Biochemist: The target is a DUF4878 domain-containing protein from Gammaproteobacteria: MKKIGFILLCVILTACSGKPSERLIKQLVSDAILSDGGAETYRITAFEKTNGLAKNEQTYIADVRYELTFKQSFEALSEQMIDTPSDSPFETIGSGFKLMTMRMQYGDFKAGDSITKEDRVQLIKTEQGWRLDDYQ

The starting nanobody, numbered sequentially, is: EVQLVESGGGLVQPGGSLRLSCAASGRTRSILSVGWFRQAPGQEREFVALILLSDGRTDYSDSAKGRFTISRDNAKNTVYLQMNSLKPEDTGVYFCAALLRYKLGTAYWGQGTQVTVSS

Co-folded model of the target and the binder:
């Protein structure tokens, strides 16, 4: 009885703590990395929080290191995007911009290649819990 | 959401120089790359220069190489395009665009700044 109540209180206290858990940081950052077509290009094969700083009660800064393993080559991805019909000049230029950016960021990758990335993320505490904060 | 505002355009004589600015506001921490594009009247928008904000690596179109330099000031959330040895064929509206680290499917565009190279 008391142990069950303590476990529930610890879960509540952890959710109300002054900092996000490493598990939550991994979840939020991984979901962001894999969103918007990322999961079709790569998977995350390692993830680690390497440092953290509570800036204040509502703001947390985390340093993360993760490994991306590519599911397809840059050439295959480029052909897929070029072969997809576009009825807008902005979408065509946007796809080219994306491909140039990916090649600069990741190189001429092949399926099965891995790269290590390091990132600094900021989290903000909201009424619905901790979230990634893209401002400043 | 990211908002981009270009400035620094104007009228310049051939051989002259201009420095364009792309000031970013909003969710600027997630900006992965910034590019400059231009559009001459009756032409399609074309790539000019790109900078990757994580490490400062750059890329240029053939027409820009050797004459234009893209750079950044992270403290001001601003990317610059230094344009030297300007030619009449450089005339057009110059746009900056941004890609966000976690939202690569959507490019954010400024409204453009006019560059006119004419005697």
């Amino acid at each position: 009885m008391k142990k069950i109540g303590f476990i529930l209180l610890c879960v509540i206290l952890t959710a109300c703590s002054g900092k996000p858990s490493e598990r939550l940081i991994k979840q939020l950052v991984s979901d962001a990395i894999l969103s918007d077509g990322g999961a079709e290009t790569y998977r995350i094969t390692a993830f680690e929080k390497t440092n953290g700083l509570a800036k204040n009660e509502q703001t947390y800064i985390a340093d993360v290191r993760y490994e991306l393993t590519f599911k397809q080559s840059f050439e295959a991805l480029s052909e897929q995007m070029i072969d997809t019909p576009s009825d807008s000049p902005f979408e065509t230029i946007g796809s080219g911009f994306k491909l140039m950016t990916m090649r600069m960021q990741y190189g001429d990758f092949k399926a099965g290649d891995s790269i290590t990335k390091e990132d600094r993320v900021q989290l903000i505490k909201t009424e619905q819990g901790w979230r990634l904060d893209d401002y400043q | 959401e990211v908002q981009l505002v270009e400035s620094g355009g104007g009228l310049v004589q051939p051989g002259g120089s201009l420095r364009l600015s792309c000031a970013a506001s909003g969710r600027t921490r997630s900006i992965l790359s910034v590019g400059w594009f231009r559009q001459a009247p009756g032409q399609e928008r074309e790539f000019v220069a790109l900078i990757l904000l994580s490490d400062g690596r750059t890329d240029y179109s053939d027409s820009a190489k050797g004459r234009f330099t893209i750079s950044r000031d992270n403290a001001k959330n601003t990317v610059y395009l230094q344009m030297n040895s300007l030619k009449p064929e450089d005339t057009g509206v110059y746009f900056c665009a941004a890609l966000l680290r976690y939202k690569l499917g959507t490019a954010y565009w400024g409204q453009g700044t006019q560059v006119t190279v004419s005697s």

Structural biologist: All structures and binding outcomes here are computer predictions, not measurements.

Biochemist: What does R27→E + S30→K do in the binder's CDR1? R27 contacts target Y135 and forms a salt bridge with D134, which S30 only grazes.

Structural biologist: Predicted affinity holds level, so the starting sequence remains the working design. E27 disengages while K30 settles against target D134, perhaps compensating.

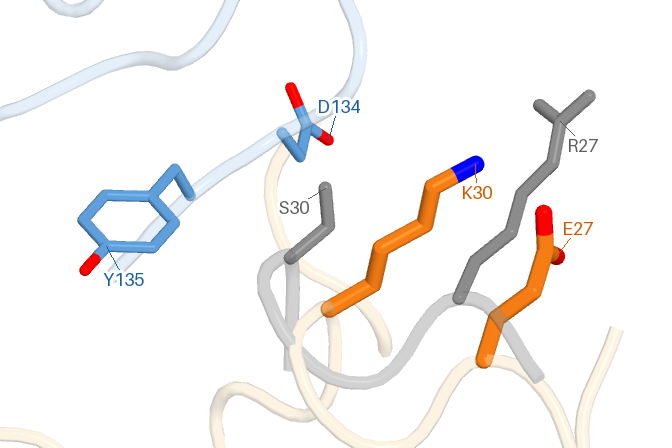
R27→E + S30→K near target D134 and Y135, with old side chains gray, new ones orange and target residues blue. In every panel, a dashed line is a polar contact in that particular model; the description keeps to bonds found in a majority of the models.

Biochemist: And L32→S + L104→R? L32 lies against target T101 and Q105. In CDR3, L104 touches target K98 and makes a backbone hydrogen bond to D36.

Structural biologist: They tie in silico and are not kept. S32 loses contact and R104 hydrogen-bonds to target Y42, possibly an even trade.

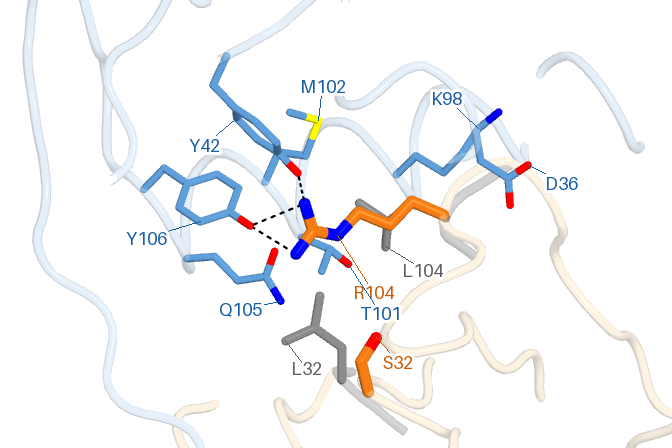
L32→S + L104→R with target D36, Y42, K98, T101 and Q105.

Biochemist: What about S33→K + V34→I in CDR1? S33 hydrogen-bonds to target T101 and touches F97, which V34 brushes.

Structural biologist: Predicted affinity falls steeply. The binder shifts, I34 has no lasting contact, and K33 bonds to the target backbone at M104 and Q105. Lysine may be too long for serine's place.

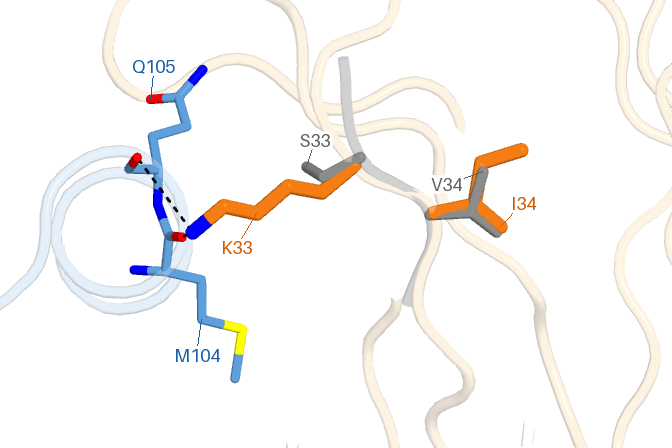
S33→K + V34→I near target M104 and Q105, with the old binder overlaid on the new pose.

Biochemist: In CDR3, L99→W + K103→Y? L99 meets target F97, K98 and T101, while K103 skims D36.

Structural biologist: The variant underperforms in silico. Y103 rests against target D36, and W99 gains target G94 but loses T101. The large ring may fit this helix less well.

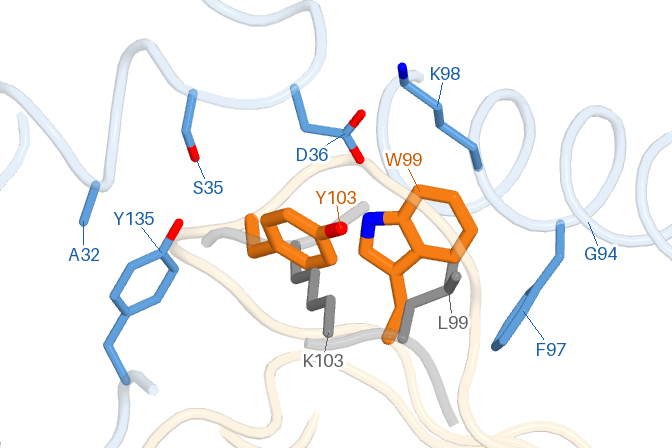
L99→W + K103→Y with target D36, G94, F97 and K98.

Biochemist: How does G35→D + L104→F fare? G35, in CDR1, hardly reaches target F97; L104 contacts target D36 and K98.

Structural biologist: It comes out far behind in the prediction. D35 presses against target F97, and F104 loses the bond to target D36. Burying a charge beside an aromatic ring is probably costly, though either mutation could contribute.

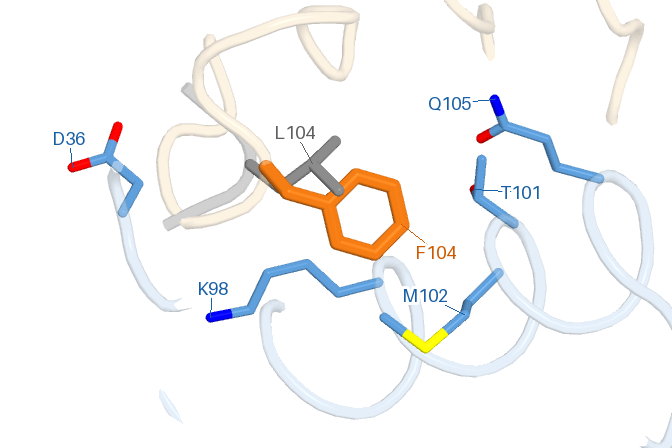
L104→F with target D36, K98 and M102.

Biochemist: Take R29→S + S33→I. In CDR1, R29 touches target Y135 and bonds to Q136's backbone; S33 bonds to target T101.

Structural biologist: This is expected to be a much weaker binder. S29 bonds to target D134. I33 still touches target F97 and T101 but lacks a hydroxyl, and that lost hydrogen bond may matter.

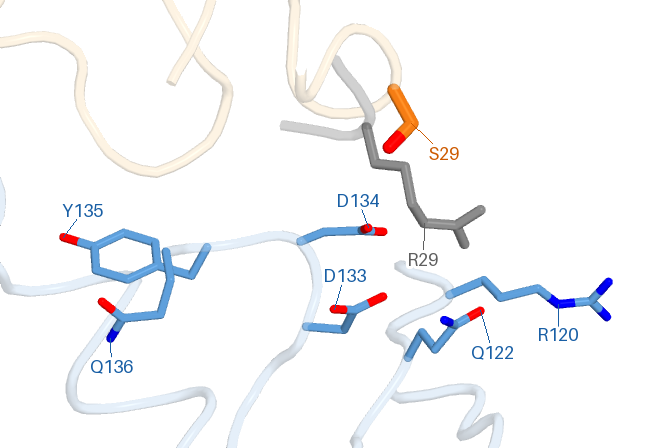
R29→S with target D133, D134, Y135 and Q136.

Biochemist: And R29→Y + G35→N, changing the arginine against target Y135 and Q136 and the glycine near F97?

Structural biologist: Predicted affinity falls. Y29 hydrogen-bonds to target D133, and N35 meets target F97. Even an uncharged side chain may crowd that ring.

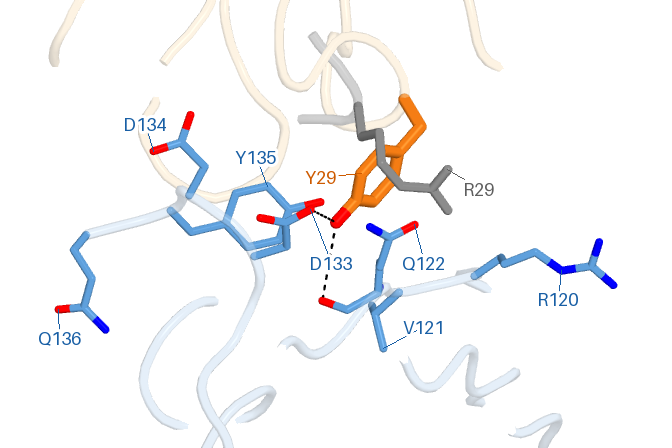
R29→Y with target D133, Y135 and Q136.

Biochemist: What of L32→I + L50→E? L32 contacts target T101 and Q105; L50, in CDR2, covers target F97, M100 and M104.

Structural biologist: The pair underperforms badly in silico. I32 retains only faint contact. E50 gains a bond to target T101 but loses M100, and its charge probably suits this greasy patch poorly.

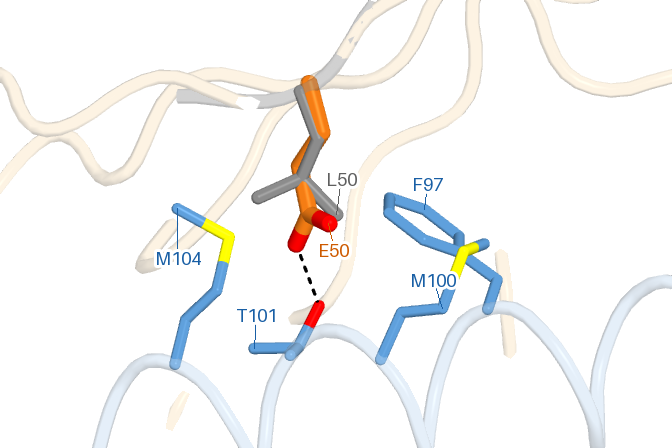
L50→E with target F97, M100, T101 and M104.

Biochemist: Suppose R29→S + L32→N, replacing the residues against target Y135 and Q136, and T101 and Q105?

Structural biologist: Predicted affinity is about unchanged, and the working design stays. N32 bonds to target Q105, while S29 grazes target D134. Since R29→S is tolerated here, S33→I looks the likelier cause of the earlier drop.

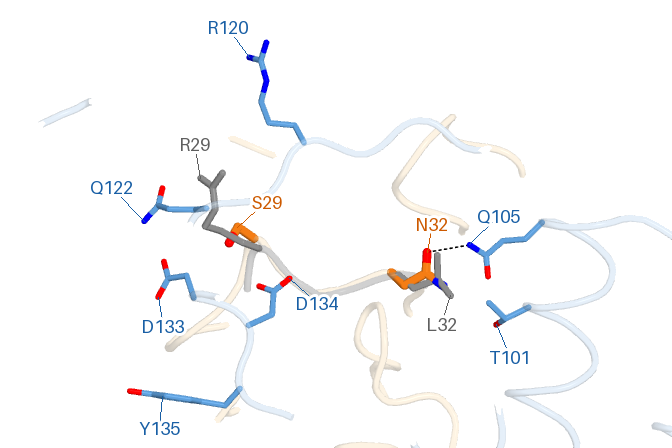
R29→S + L32→N with target T101, Q105, D134 and Y135.

Biochemist: How about G35→Y + L52→V? G35 borders target F97, and L52, in CDR2, leans on target M104.

Structural biologist: The variant lands far behind in the prediction. It has no reliable placement on the target, so contacts cannot explain why. Tyrosine may simply not fit in glycine's space.

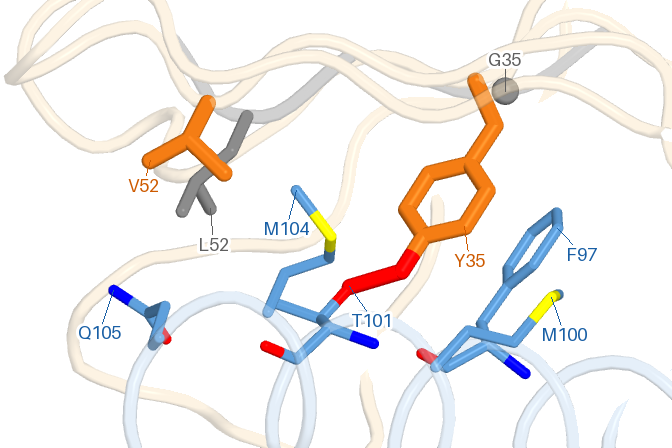
G35→Y + L52→V with target F97, M100 and M104.

Biochemist: And S30→K + G35→E, where the old residues just brush target D134 and F97?

Structural biologist: Predicted affinity falls sharply. K30 gains a salt bridge to target D134, but E35 abuts target F97. S30→K appeared earlier in a neutral variant, whereas every variant replacing G35 loses ground, suggesting that the ring needs the room glycine leaves.

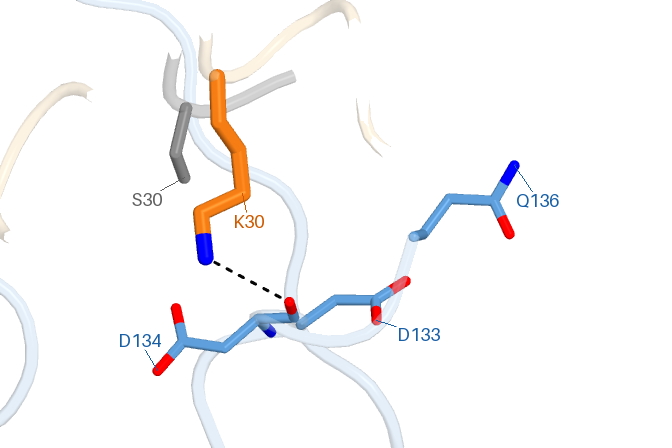
S30→K with target D133, D134 and Q136.

Biochemist: In CDR2, L52→P + T58→I? Both old residues touch target M104, T58 only faintly.

Structural biologist: A much weaker binder is expected. P52 still meets target M104, but I58 has no lasting contact, and binder R57 loses its bond to that methionine's backbone. Proline may distort the loop.

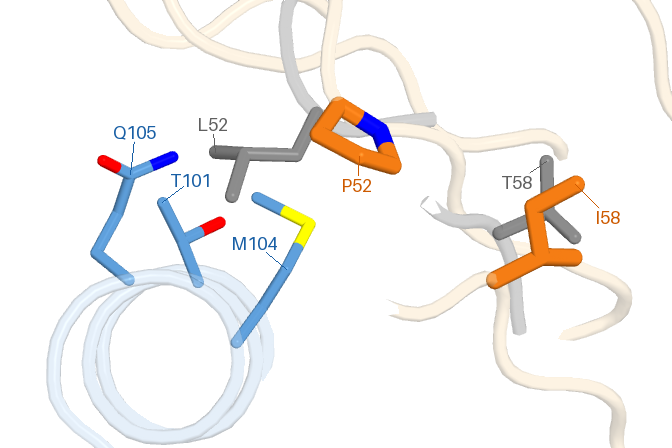
L52→P + T58→I with target T101, M104 and Q105.

Biochemist: What about L99→N + A107→N in CDR3? L99 lies across target F97, K98 and T101, and A107 skims F97.

Structural biologist: This outperforms in silico and becomes the working design. N99 hydrogen-bonds to target T101 and F97's backbone, while N107 nestles against target G94 and F97. Compact amides seem to suit this helix, though their contributions cannot be separated.

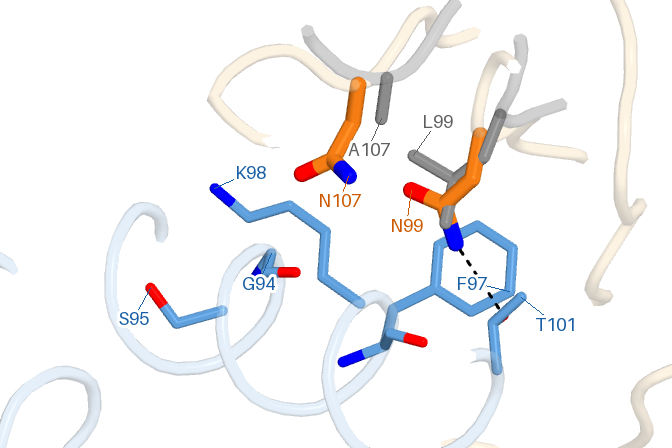
L99→N + A107→N with target G94, F97, K98 and T101.

Biochemist: From there, G26→R + L50→I? G26, in CDR1, grazes target Q136; L50 covers target F97, M100 and M104.

Structural biologist: The prediction is a draw, so neither is kept. I50 preserves those hydrophobic contacts. R26 reaches target Y135 as binder R27 lets go of target D134 and Y135, perhaps cancelling any gain.

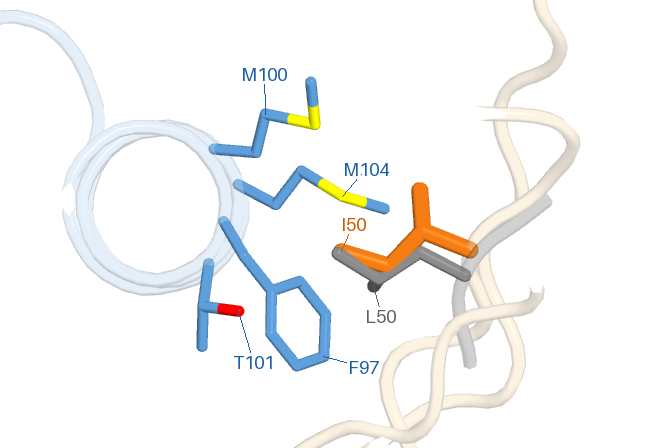
L50→I with target F97, M100 and M104.

Biochemist: And R57→S + K103→G? In CDR2, R57 bonds to target M104's backbone; K103 now rests against target D36.

Structural biologist: Predicted affinity rises, and both join the working design. S57 nearly loses contact, but G103 makes a backbone-to-backbone bond with target A32, perhaps helped by glycine's flexibility. Some CDR3 bonds to target S35 and D36 disappear, while CDR1 gains bonds to target D133 and D134.

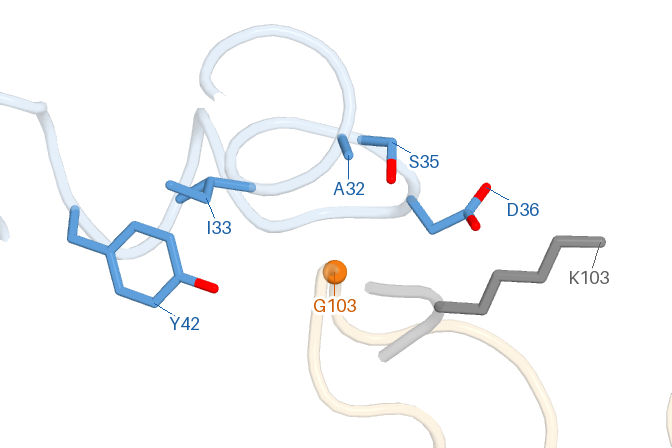
K103→G with target A32, S35 and D36.

Biochemist: What does T28→S + L32→G do in CDR1? T28 bonds to target Q136 and D134's backbone; L32 touches target T101 and Q105.

Structural biologist: It comes out ahead in the prediction and becomes the working design. S28 keeps only the backbone bond, and G32 disengages, so local contacts do not explain the gain. The loops may settle better, since binder R29, L52 and Y102 gain contact with target D133, Q105 and V29, respectively.

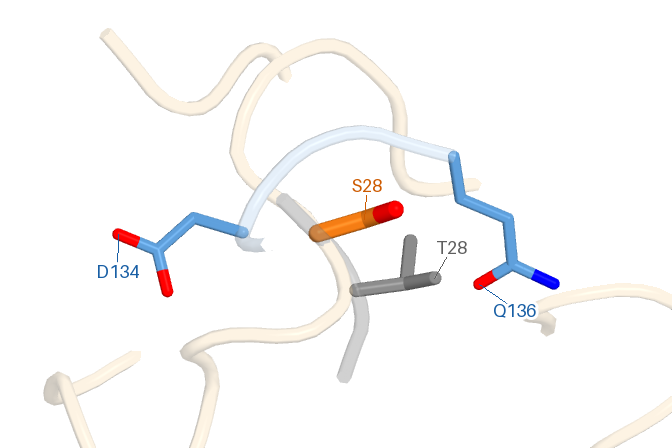
T28→S with target D134 and Q136.

Biochemist: How about L52→I + R101→K? L52 meets target M104 and Q105. In CDR3, R101 forms a salt bridge with target D119 and bonds to R120's backbone.

Structural biologist: They finish level in silico and are not adopted. K101 keeps both interactions, and I52 adds target T101. Similar chemistry apparently serves at both positions.

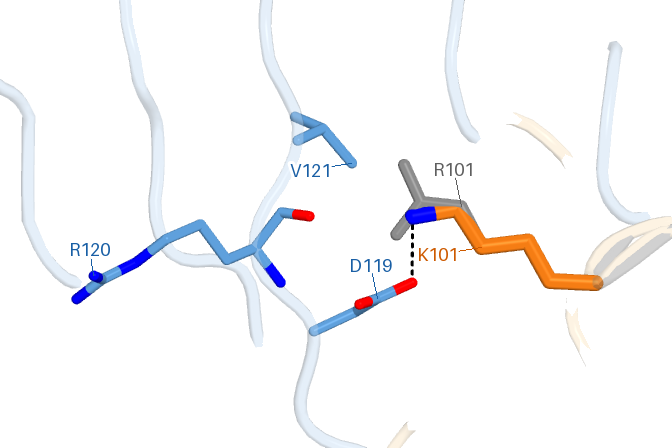
R101→K with target D119, R120 and V121.

Biochemist: And R29→I + L104→I? R29 now bonds to target Q122, D134 and Y135 and forms a salt bridge with D133. L104 bonds to target D36's backbone and touches G37, G38, T41 and M102.

Structural biologist: Predicted affinity falls a long way. The binder shifts and I29 detaches, while I104 touches target G37, T41 and Y42 without the backbone bond. R29, replaceable earlier, may have become an anchor, although the branched isoleucine at 104 could share the blame.

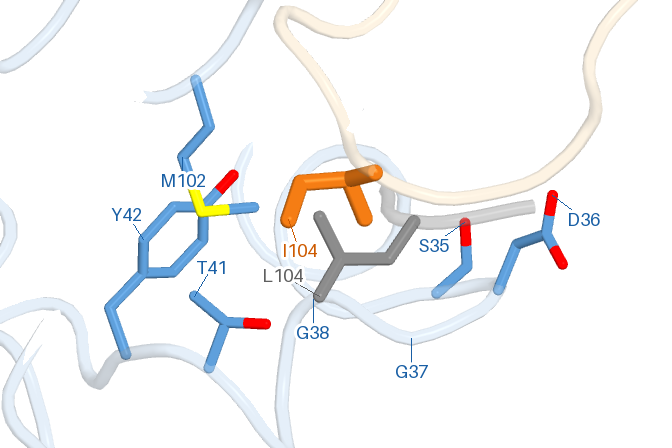
L104→I with target D36, G37, T41, Y42 and M102.

Biochemist: Which design is best overall?

Structural biologist: The one carrying T28→S + L32→G + R57→S + L99→N + K103→G + A107→N. Its interface is confidently modelled, and it is expected to be a far stronger binder than the start: EVQLVESGGGLVQPGGSLRLSCAASGRSRSIGSVGWFRQAPGQEREFVALILLSDGSTDYSDSAKGRFTISRDNAKNTVYLQMNSLKPEDTGVYFCAANLRYGLGTNYWGQGTQVTVSS

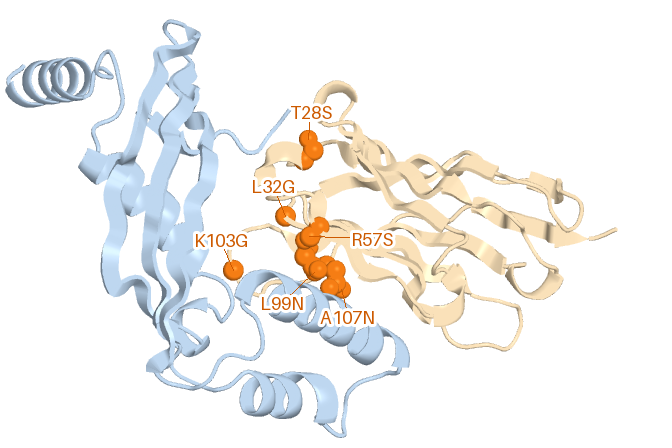
The final complex, with the target pale blue, the binder pale orange and side chains that differ from the start as orange spheres.

Biochemist: So what does this target want from a binder?

Structural biologist: The predictions favor hydrophobic cover for the target's helical F90, I93, F97, M100 and M104. The binder supplies it through framework F37, F47 and W109, plus leucine or isoleucine at 50 and 52. Compact polar residues complete that face, with S33 and N99 bonding to target T101, and N107 to target G94's backbone.

Around it, they favor a positive charge at binder 101 for target D119, aromatic Y102 against target V29, A32, I33 and V121, and backbone bonds from G103 and L104 to target A32 and D36. Binder R27 and R29 pair with the target's acidic D134 and D133.

They argue against any side chain at binder 35, bulk at 33, an acid at 50 and proline at 52, although each of these warnings is inferred from paired mutations.